The target is a tail assembly chaperone, or possibly a single domain of one, and the binder is a nanobody of 126 residues. The site combines a helix near the start of the target's chain, a few other helical residues and a long loop near its end.

The target's sequence: MEAIKLDIDTAVKLINDAIEERGEDYVYPKEPGRDCLYVHTDSVWDPDEEEYVYSEGTTPGCLVGLAFAKAGVPLEEFAPFEGSDAEALIDGFEAKGIVTDVDPKVKNLLYRAQFLQDSGSSWGQARKAAYAESLGCNPDGTMIDGN

The starting nanobody: QVQLQESGGGLVQAGGSLRLSCAASGNIDSNTIMGWYRQAPGKERELVASILYSFMKNYADSVKGRFTISRDNAKNTVYLQMNSLKPEDTAVYYCAAGEASADTTGPYGESGYDYWGQGTQVTVSS

Predicted complex (target, then binder):
Amino acid sequence: MEAIKLDIDTAVKLINDAIEERGEDYVYPKEPGRDCLYVHTDSVWDPDEEEYVYSEGTTPGCLVGLAFAKAGVPLEEFAPFEGSDAEALIDGFEAKGIVTDVDPKVKNLLYRAQFLQDSGSSWGQARKAAYAESLGCNPDGTMIDGN
Amino acid sequence: QVQLQESGGGLVQAGGSLRLSCAASGNIDSNTIMGWYRQAPGKERELVASILYSFMKNYADSVKGRFTISRDNAKNTVYLQMNSLKPEDTAVYYCAAGEASADTTGPYGESGYDYWGQGTQVTVSS
Repeated sequence: MEAIKLDIDTAVKLINDAIEERGEDYVYPKEPGRDCLYVHTDSVWDPDEEEYVYSEGTTPGCLVGLAFAKAGVPLEEFAPFEGSDAEALIDGFEAKGIVTDVDPKVKNLLYRAQFLQDSGSSWGQARKAAYAESLGCNPDGTMIDGN
Repeated sequence: QVQLQESGGGLVQAGGSLRLSCAASGNIDSNTIMGWYRQAPGKERELVASILYSFMKNYADSVKGRFTISRDNAKNTVYLQMNSLKPEDTAVYYCAAGEASADTTGPYGESGYDYWGQGTQVTVSS
């Protein structure tokens, strides 16, 4: 695969596409106190049953995992970075030539969205806050005018 | 160094549409804010619209809902689609470019634009 140029336009597209797939109200299911999984291999946390349930095959997991999977990153590339935050994942992908030209704001953007997801926010809520904090815009791209 | 070339101005009847283009040459990237300003005779130059990246847009209240700014970063070109034109939209329209501040969440004031085009006249007849 060609390396992914990880500029702001690309990152925003990937986040928006991931949220479009699962919905703005989607809350990532994870065991309380644990990091999200970029990829689900054998099981996924069921918050209603408070237990891990078996999943069918290898699938993209959390917001950042799905975003990069939709960009074409093979799911096996995530394994070395499970348990690491999005900034460390991006640094690792850059070192391996999976991403290039990484904008520093992208690392902050994805870290913040991941943090909010892991704190229990829906993906719509996580995006709204991360776009406001990292980019100064609403989810629709309109600038938040702080004059 | 950046050079900006506007095109697409002209004479149009009220209610009509025009599309302005601004081709940028030189060292332009996605962190370069691009904008359109306008100046009518005897008035101060005012912001019409600005764009950062391909999606982060701001508009003057007087043009919201009628004008759309867009950007093609691959072509280093910014566009202003002007619909439902009114005689008060008559002005010289200027393309401008500058570097977005890391600390700015807001206004892309005139002082933040380092490069300016020569302007293109838009005249809206009643």

Every structure and outcome here is a model's prediction, and none comes from a lab measurement. Residues are numbered sequentially along each chain, without an antibody numbering scheme.

At the start, the nanobody binds mainly through CDR2 in the model. Its Tyr53 rests against the target's Ile8 and hydrogen-bonds to the target's Lys105. Ser54 and the framework's Asn73 hydrogen-bond to the target's Asp9, while Phe55 covers Ile8, Asp9 and Val12 on the same helix. Along the target's loop, the binder's Met56 meets Cys137 and Met143, its Lys57 pairs backbone to backbone with Gly141, and its Asn58 lies against Met143.

The first variant puts leucine in place of the binder's Lys57, and the prediction flags a possible loss of affinity. Lysine's link to the target's Gly141 runs through the backbone, which leucine could supply just as well, yet the model cannot place this variant with confidence. The contacts don't explain why. The starting design stays.

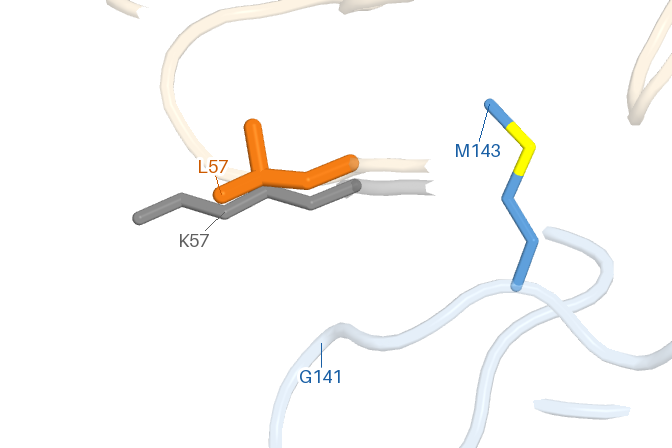
Leucine in place of Lys57 near the target's Gly141 and Met143, with the old side chain in gray, the new one in orange and target residues in blue. The close-ups each come from a single predicted structure, whose polar contacts are dashed; a bond that most other predictions lack is treated as absent in the text.

Next come aspartate in place of Phe55 and serine in place of Gly106, in CDR3. Swapped in together, they severely impair predicted binding, and no reliable pose emerges. Gly106 only grazes the target's Gly146, whereas Phe55 covers a largely hydrophobic patch on the helix. Aspartate would strip away that cover and bring a negative charge near the target's Asp9. That makes it the likelier cause, though this pair cannot separate the effects.

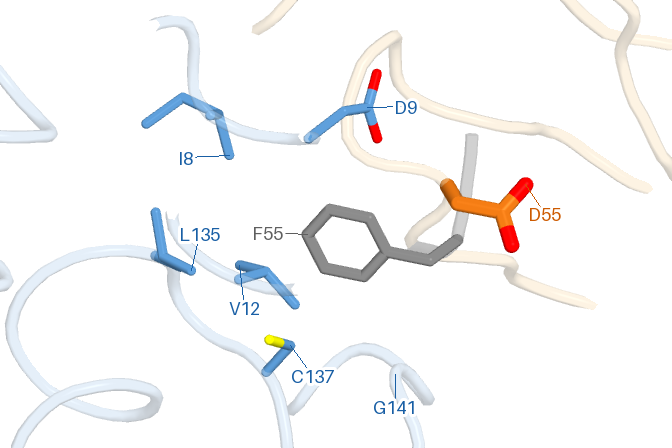
Aspartate in place of Phe55, laid onto the earlier design's pose, with the target's Ile8, Asp9 and Val12.

With proline in place of the binder's Gly106, predicted binding rises. Where glycine hardly reaches the target, proline's ring sits against the target's Met143, and the binder's Asn58 picks up a contact with Gly146. Proline offers a nonpolar surface that suits methionine, and it restricts the backbone, which may help hold CDR3 in a useful shape. This becomes the best design so far.

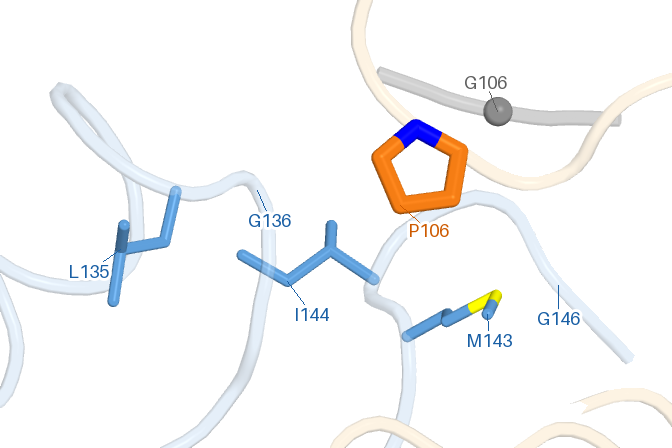
Proline in place of Gly106, near the target's Gly136, Met143 and Gly146.

The next variant has lysine in place of the binder's Thr105 and glutamate in place of its Gly112. The computed direction for binding is upward. Threonine lies against the target's Gly136, while lysine reaches Gly146 instead. The neighboring Pro106 takes over the Gly136 contact and gains a backbone hydrogen bond with Gly146, which Asn58 no longer touches. Position 112 has no lasting contact before or after. CDR3 seems to settle more closely against the target's loop, but neither replacement can take the credit alone. Both are carried forward.

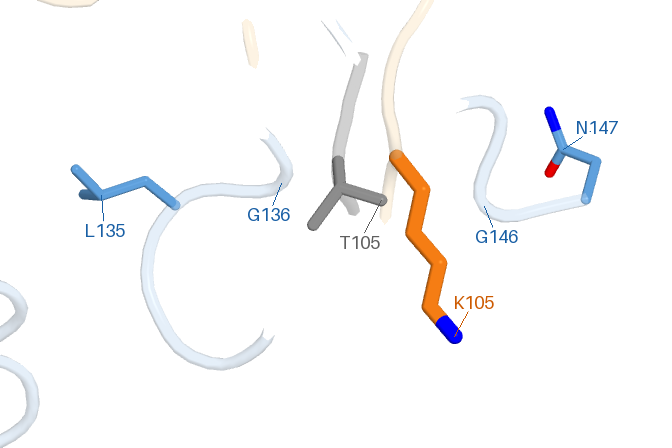
Lysine in place of the binder's Thr105, near the target's Gly136 and Gly146.

Now the binder takes phenylalanine in place of Tyr53 and tyrosine in place of Thr104. Next to the best design so far, this variant is predicted to bind worse. Phenylalanine still rests on the target's Ile8, but without a hydroxyl it loses the hydrogen bond to the target's Lys105. Position 104 stays clear of the target with either side chain. The missing bond is a plausible cause, though the second replacement could contribute. Neither is kept.

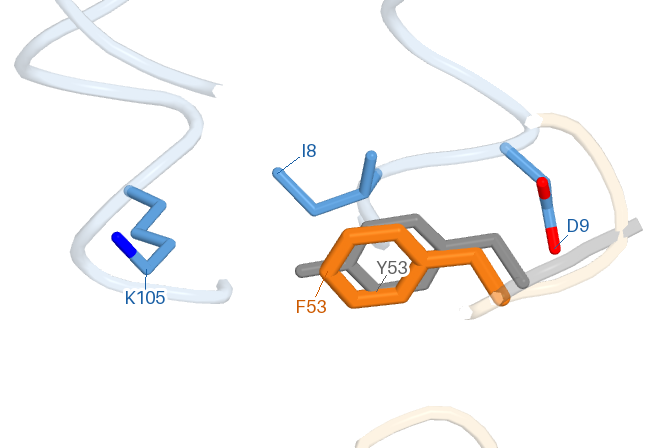
Phenylalanine in place of Tyr53, beside the target's Ile8, Asp9 and Lys105.

Isoleucine in place of Phe55, together with serine in place of the binder's Lys105, is flagged for a possible large loss of affinity. In the best design so far, Phe55 lies across the target's Ile8 and Val12, and the binder's lysine touches Gly146. With both shortened, the model finds no convincing way to seat the nanobody. Either half of the interface could be responsible.

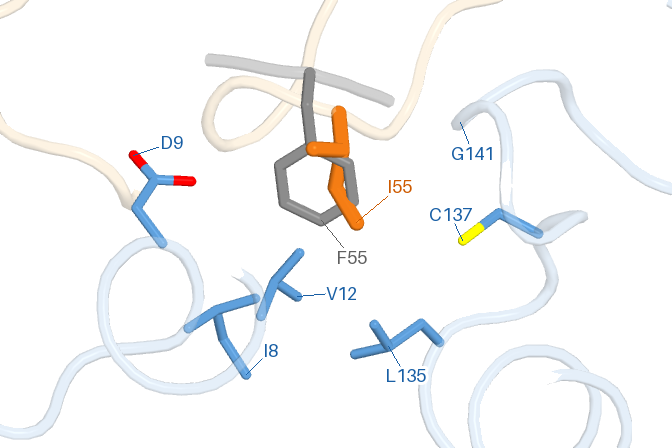
Isoleucine in place of Phe55, from the paired variant, with the target's Ile8, Asp9 and Val12.

The following variant carries only isoleucine in place of Phe55. Swapped into the best design so far, it sharply impairs predicted binding. The pose is again uncertain, so this replacement is enough to do the damage without the serine. Isoleucine is hydrophobic, but it is smaller than phenylalanine and branches close to the backbone. It probably cannot span the target's Ile8 and Val12 as a flat ring does.

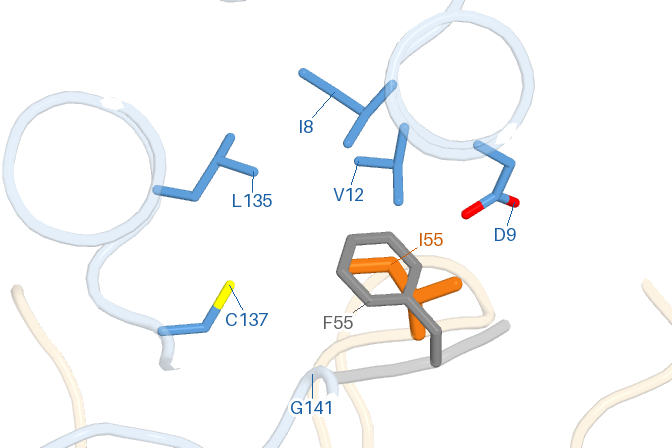
Isoleucine alone in place of Phe55, facing the target's Ile8 and Val12.

Given glutamine in place of the binder's Tyr108, predicted binding drops steeply. Tyrosine presses against the target's Met143, while glutamine only brushes Met143, Asp145 and Gly146. The effect spreads: the binder's Lys57 loses its backbone hydrogen bonds, which by now involve Met143 as well as Gly141, and Pro106 comes away from Gly136. Aromatic rings pair well with methionine, and this one may steady the target's loop against both CDR2 and CDR3. Tyrosine stays.

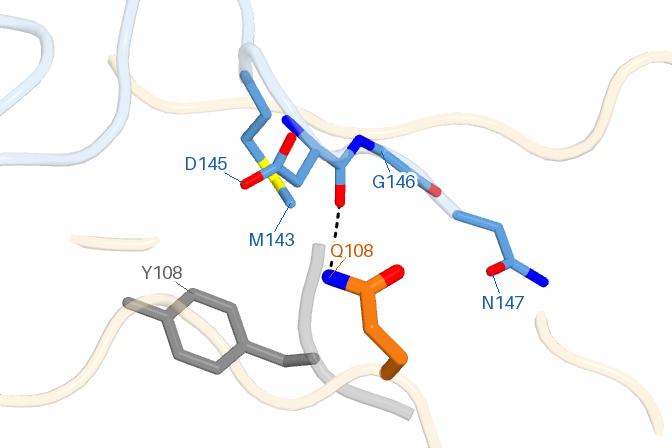
Glutamine in place of Tyr108, near the target's Met143, Asp145 and Gly146.

For proline in place of the binder's Lys57, the computed direction is strongly downward. The backbone pairing with the target's Gly141 and Met143 gives way to glancing contact. Proline has no amide hydrogen to donate and bends the chain, which likely explains this. The binder's Met56 also loses the target's Leu135, and Pro106 loses both Gly136 and its bond to Gly146. Phe55 regains a contact with the target's Asp9, but that does not compensate.

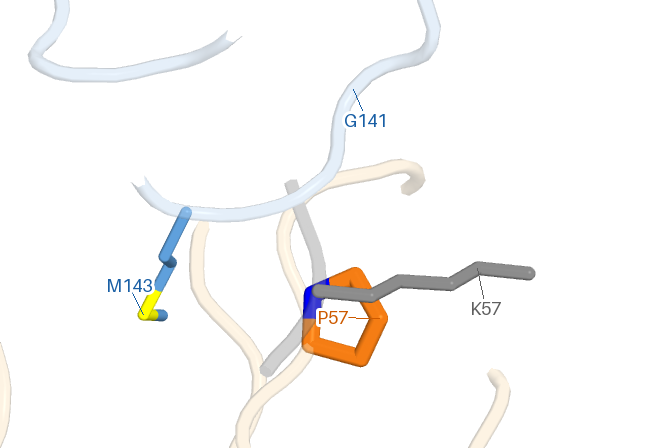
Proline in place of Lys57, opposite the target's Gly141 and Met143.

Another variant combines alanine in place of the binder's Tyr59 with tyrosine in place of its Thr104. It is predicted to bind about as well as the best design so far. Position 59 has no stable contact either way, and the new Tyr104 only skims the target's Lys105. Neither is kept. Since Tyr104 appears tolerated here, suspicion for the earlier paired loss falls more heavily on phenylalanine at 53.

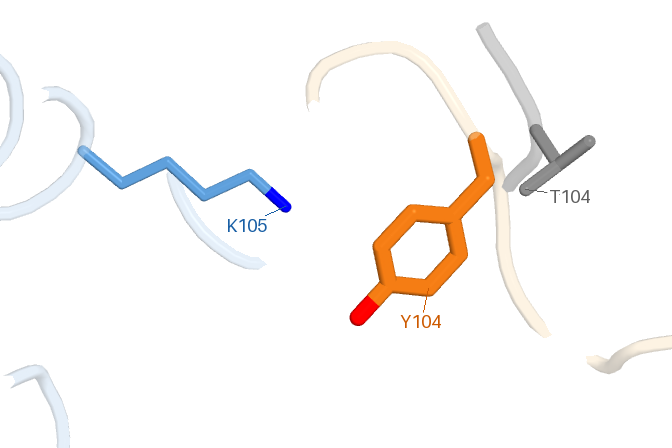
Tyrosine in place of Thr104, near the target's Lys105.

Leucine in place of the binder's Tyr53 draws a flag for a possible major loss of affinity. Tyrosine both leans on the target's Ile8 and hydrogen-bonds to the target's Lys105. Leucine has neither the ring nor the hydroxyl, and the variant has no dependable pose. The variant with phenylalanine kept its pose and lost less, suggesting that both parts of tyrosine are useful.

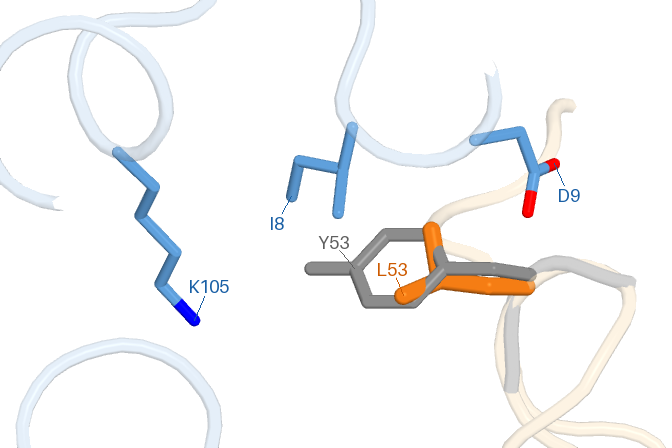
Leucine in place of Tyr53, with the target's Ile8, Asp9 and Lys105.

Swapping in leucine in place of the binder's Phe55 greatly weakens predicted binding. The ring's contact with the target's Ile8 and Val12 is replaced by no pose the model can trust. Leucine branches farther from the backbone than isoleucine and fares similarly, so the branch point is unlikely to be the whole problem. This patch seems to need the breadth of an aromatic ring.

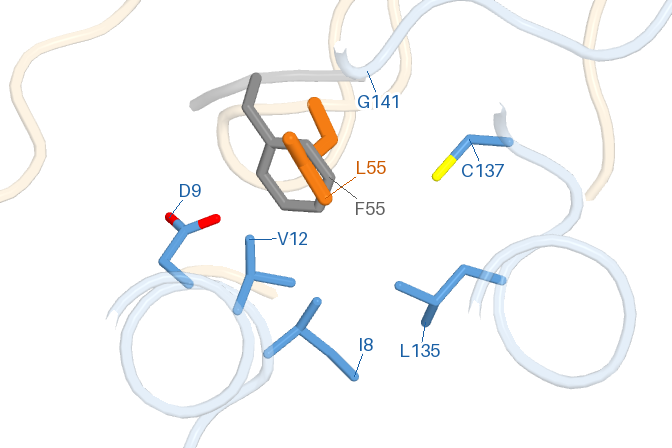
Leucine in place of Phe55, facing the target's Ile8, Asp9 and Val12.

With tyrosine in place of the binder's Lys57, predicted binding goes up. Tyrosine preserves the backbone hydrogen bonds with the target's Gly141 and Met143 and also nestles against Gly141. Glycine has no side chain, leaving exposed backbone on which a flat ring can lie. That may be why tyrosine helps where leucine, hydrophobic but not flat, does not. This is the new best design so far.

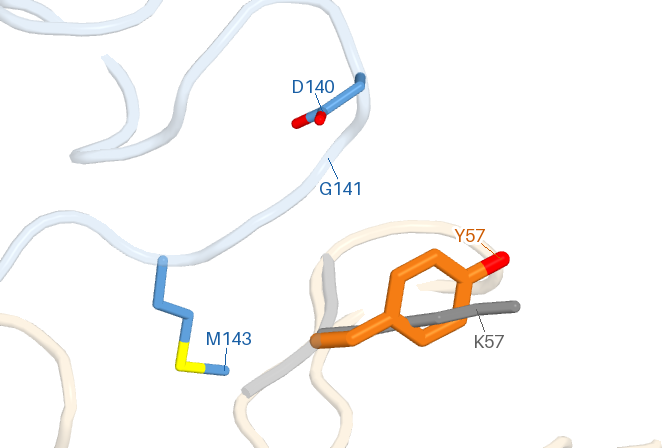
Tyrosine in place of Lys57, beside the target's Asp140, Gly141 and Met143.

For asparagine in place of the binder's Thr32, in CDR1, the computed binding shows no clear shift in either direction. Neither residue makes a persistent contact with the target, so exchanging one small polar side chain for another has little to act on. Threonine stays.

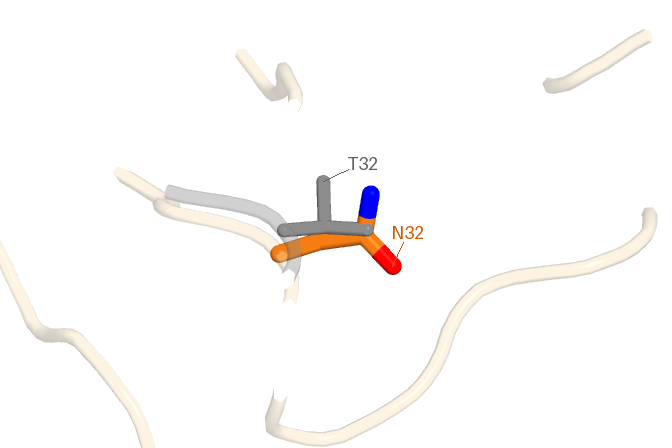
Asparagine in place of Thr32, with no target residue close enough to draw.

Next to the best design so far, a variant with glycine in place of the binder's Ser101 is predicted to bind about equally well. This part of CDR3 has no regular contact with the target before or after, and any added flexibility appears to matter little. Serine is retained.

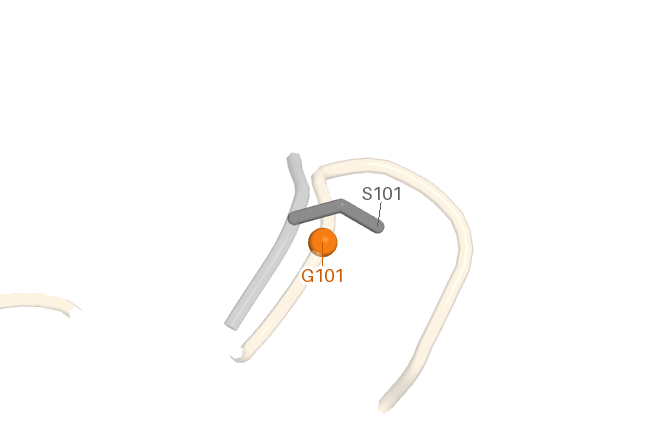
Glycine in place of Ser101, with no target residue near enough to show.

The best design overall has tyrosine in place of Lys57, lysine in place of Thr105, proline in place of Gly106 and glutamate in place of Gly112. It is predicted to bind far better than the starting nanobody, with moderate confidence in the modelled interface.

Its sequence: QVQLQESGGGLVQAGGSLRLSCAASGNIDSNTIMGWYRQAPGKERELVASILYSFMYNYADSVKGRFTISRDNAKNTVYLQMNSLKPEDTAVYYCAAGEASADTKPPYGESEYDYWGQGTQVTVSS

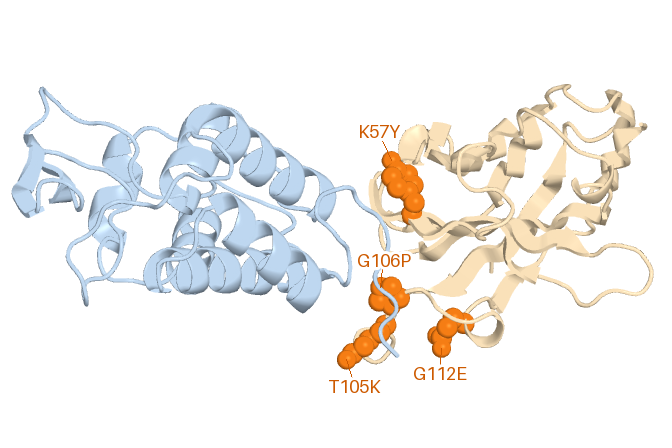
The whole final complex, with the target in pale blue, the binder in pale orange and the side chains that differ from the start as orange spheres.

Against this target, the predictions favor a binder that holds the helix and the loop together. On the helix side, they favor phenylalanine at 55 over the target's Ile8 and Val12, and tyrosine at 53 to reach both Ile8 and the target's Lys105. Ser54, never varied, supplies hydrogen bonding to the target's Asp9.

On the loop side, they favor tyrosine at 57, with its backbone free to pair with the target's Gly141 and Met143. The binder's Met56, Asn58, Pro106 and Tyr108 all gather around that methionine, with proline preferred to glycine at 106 and an aromatic ring preferred to glutamine at 108. The binder's Pro107 rests on the target's Asp145, while Lys105 and Glu112 in the binder are supported only as a pair.

The predictions argue against aliphatic substitutes for the rings at 53 and 55, leucine or proline at 57, and probably the removal of Tyr53's hydroxyl. The replacements tried at 32, 59, 101 and 104, which have little or no contact with the target, offer no predicted gain.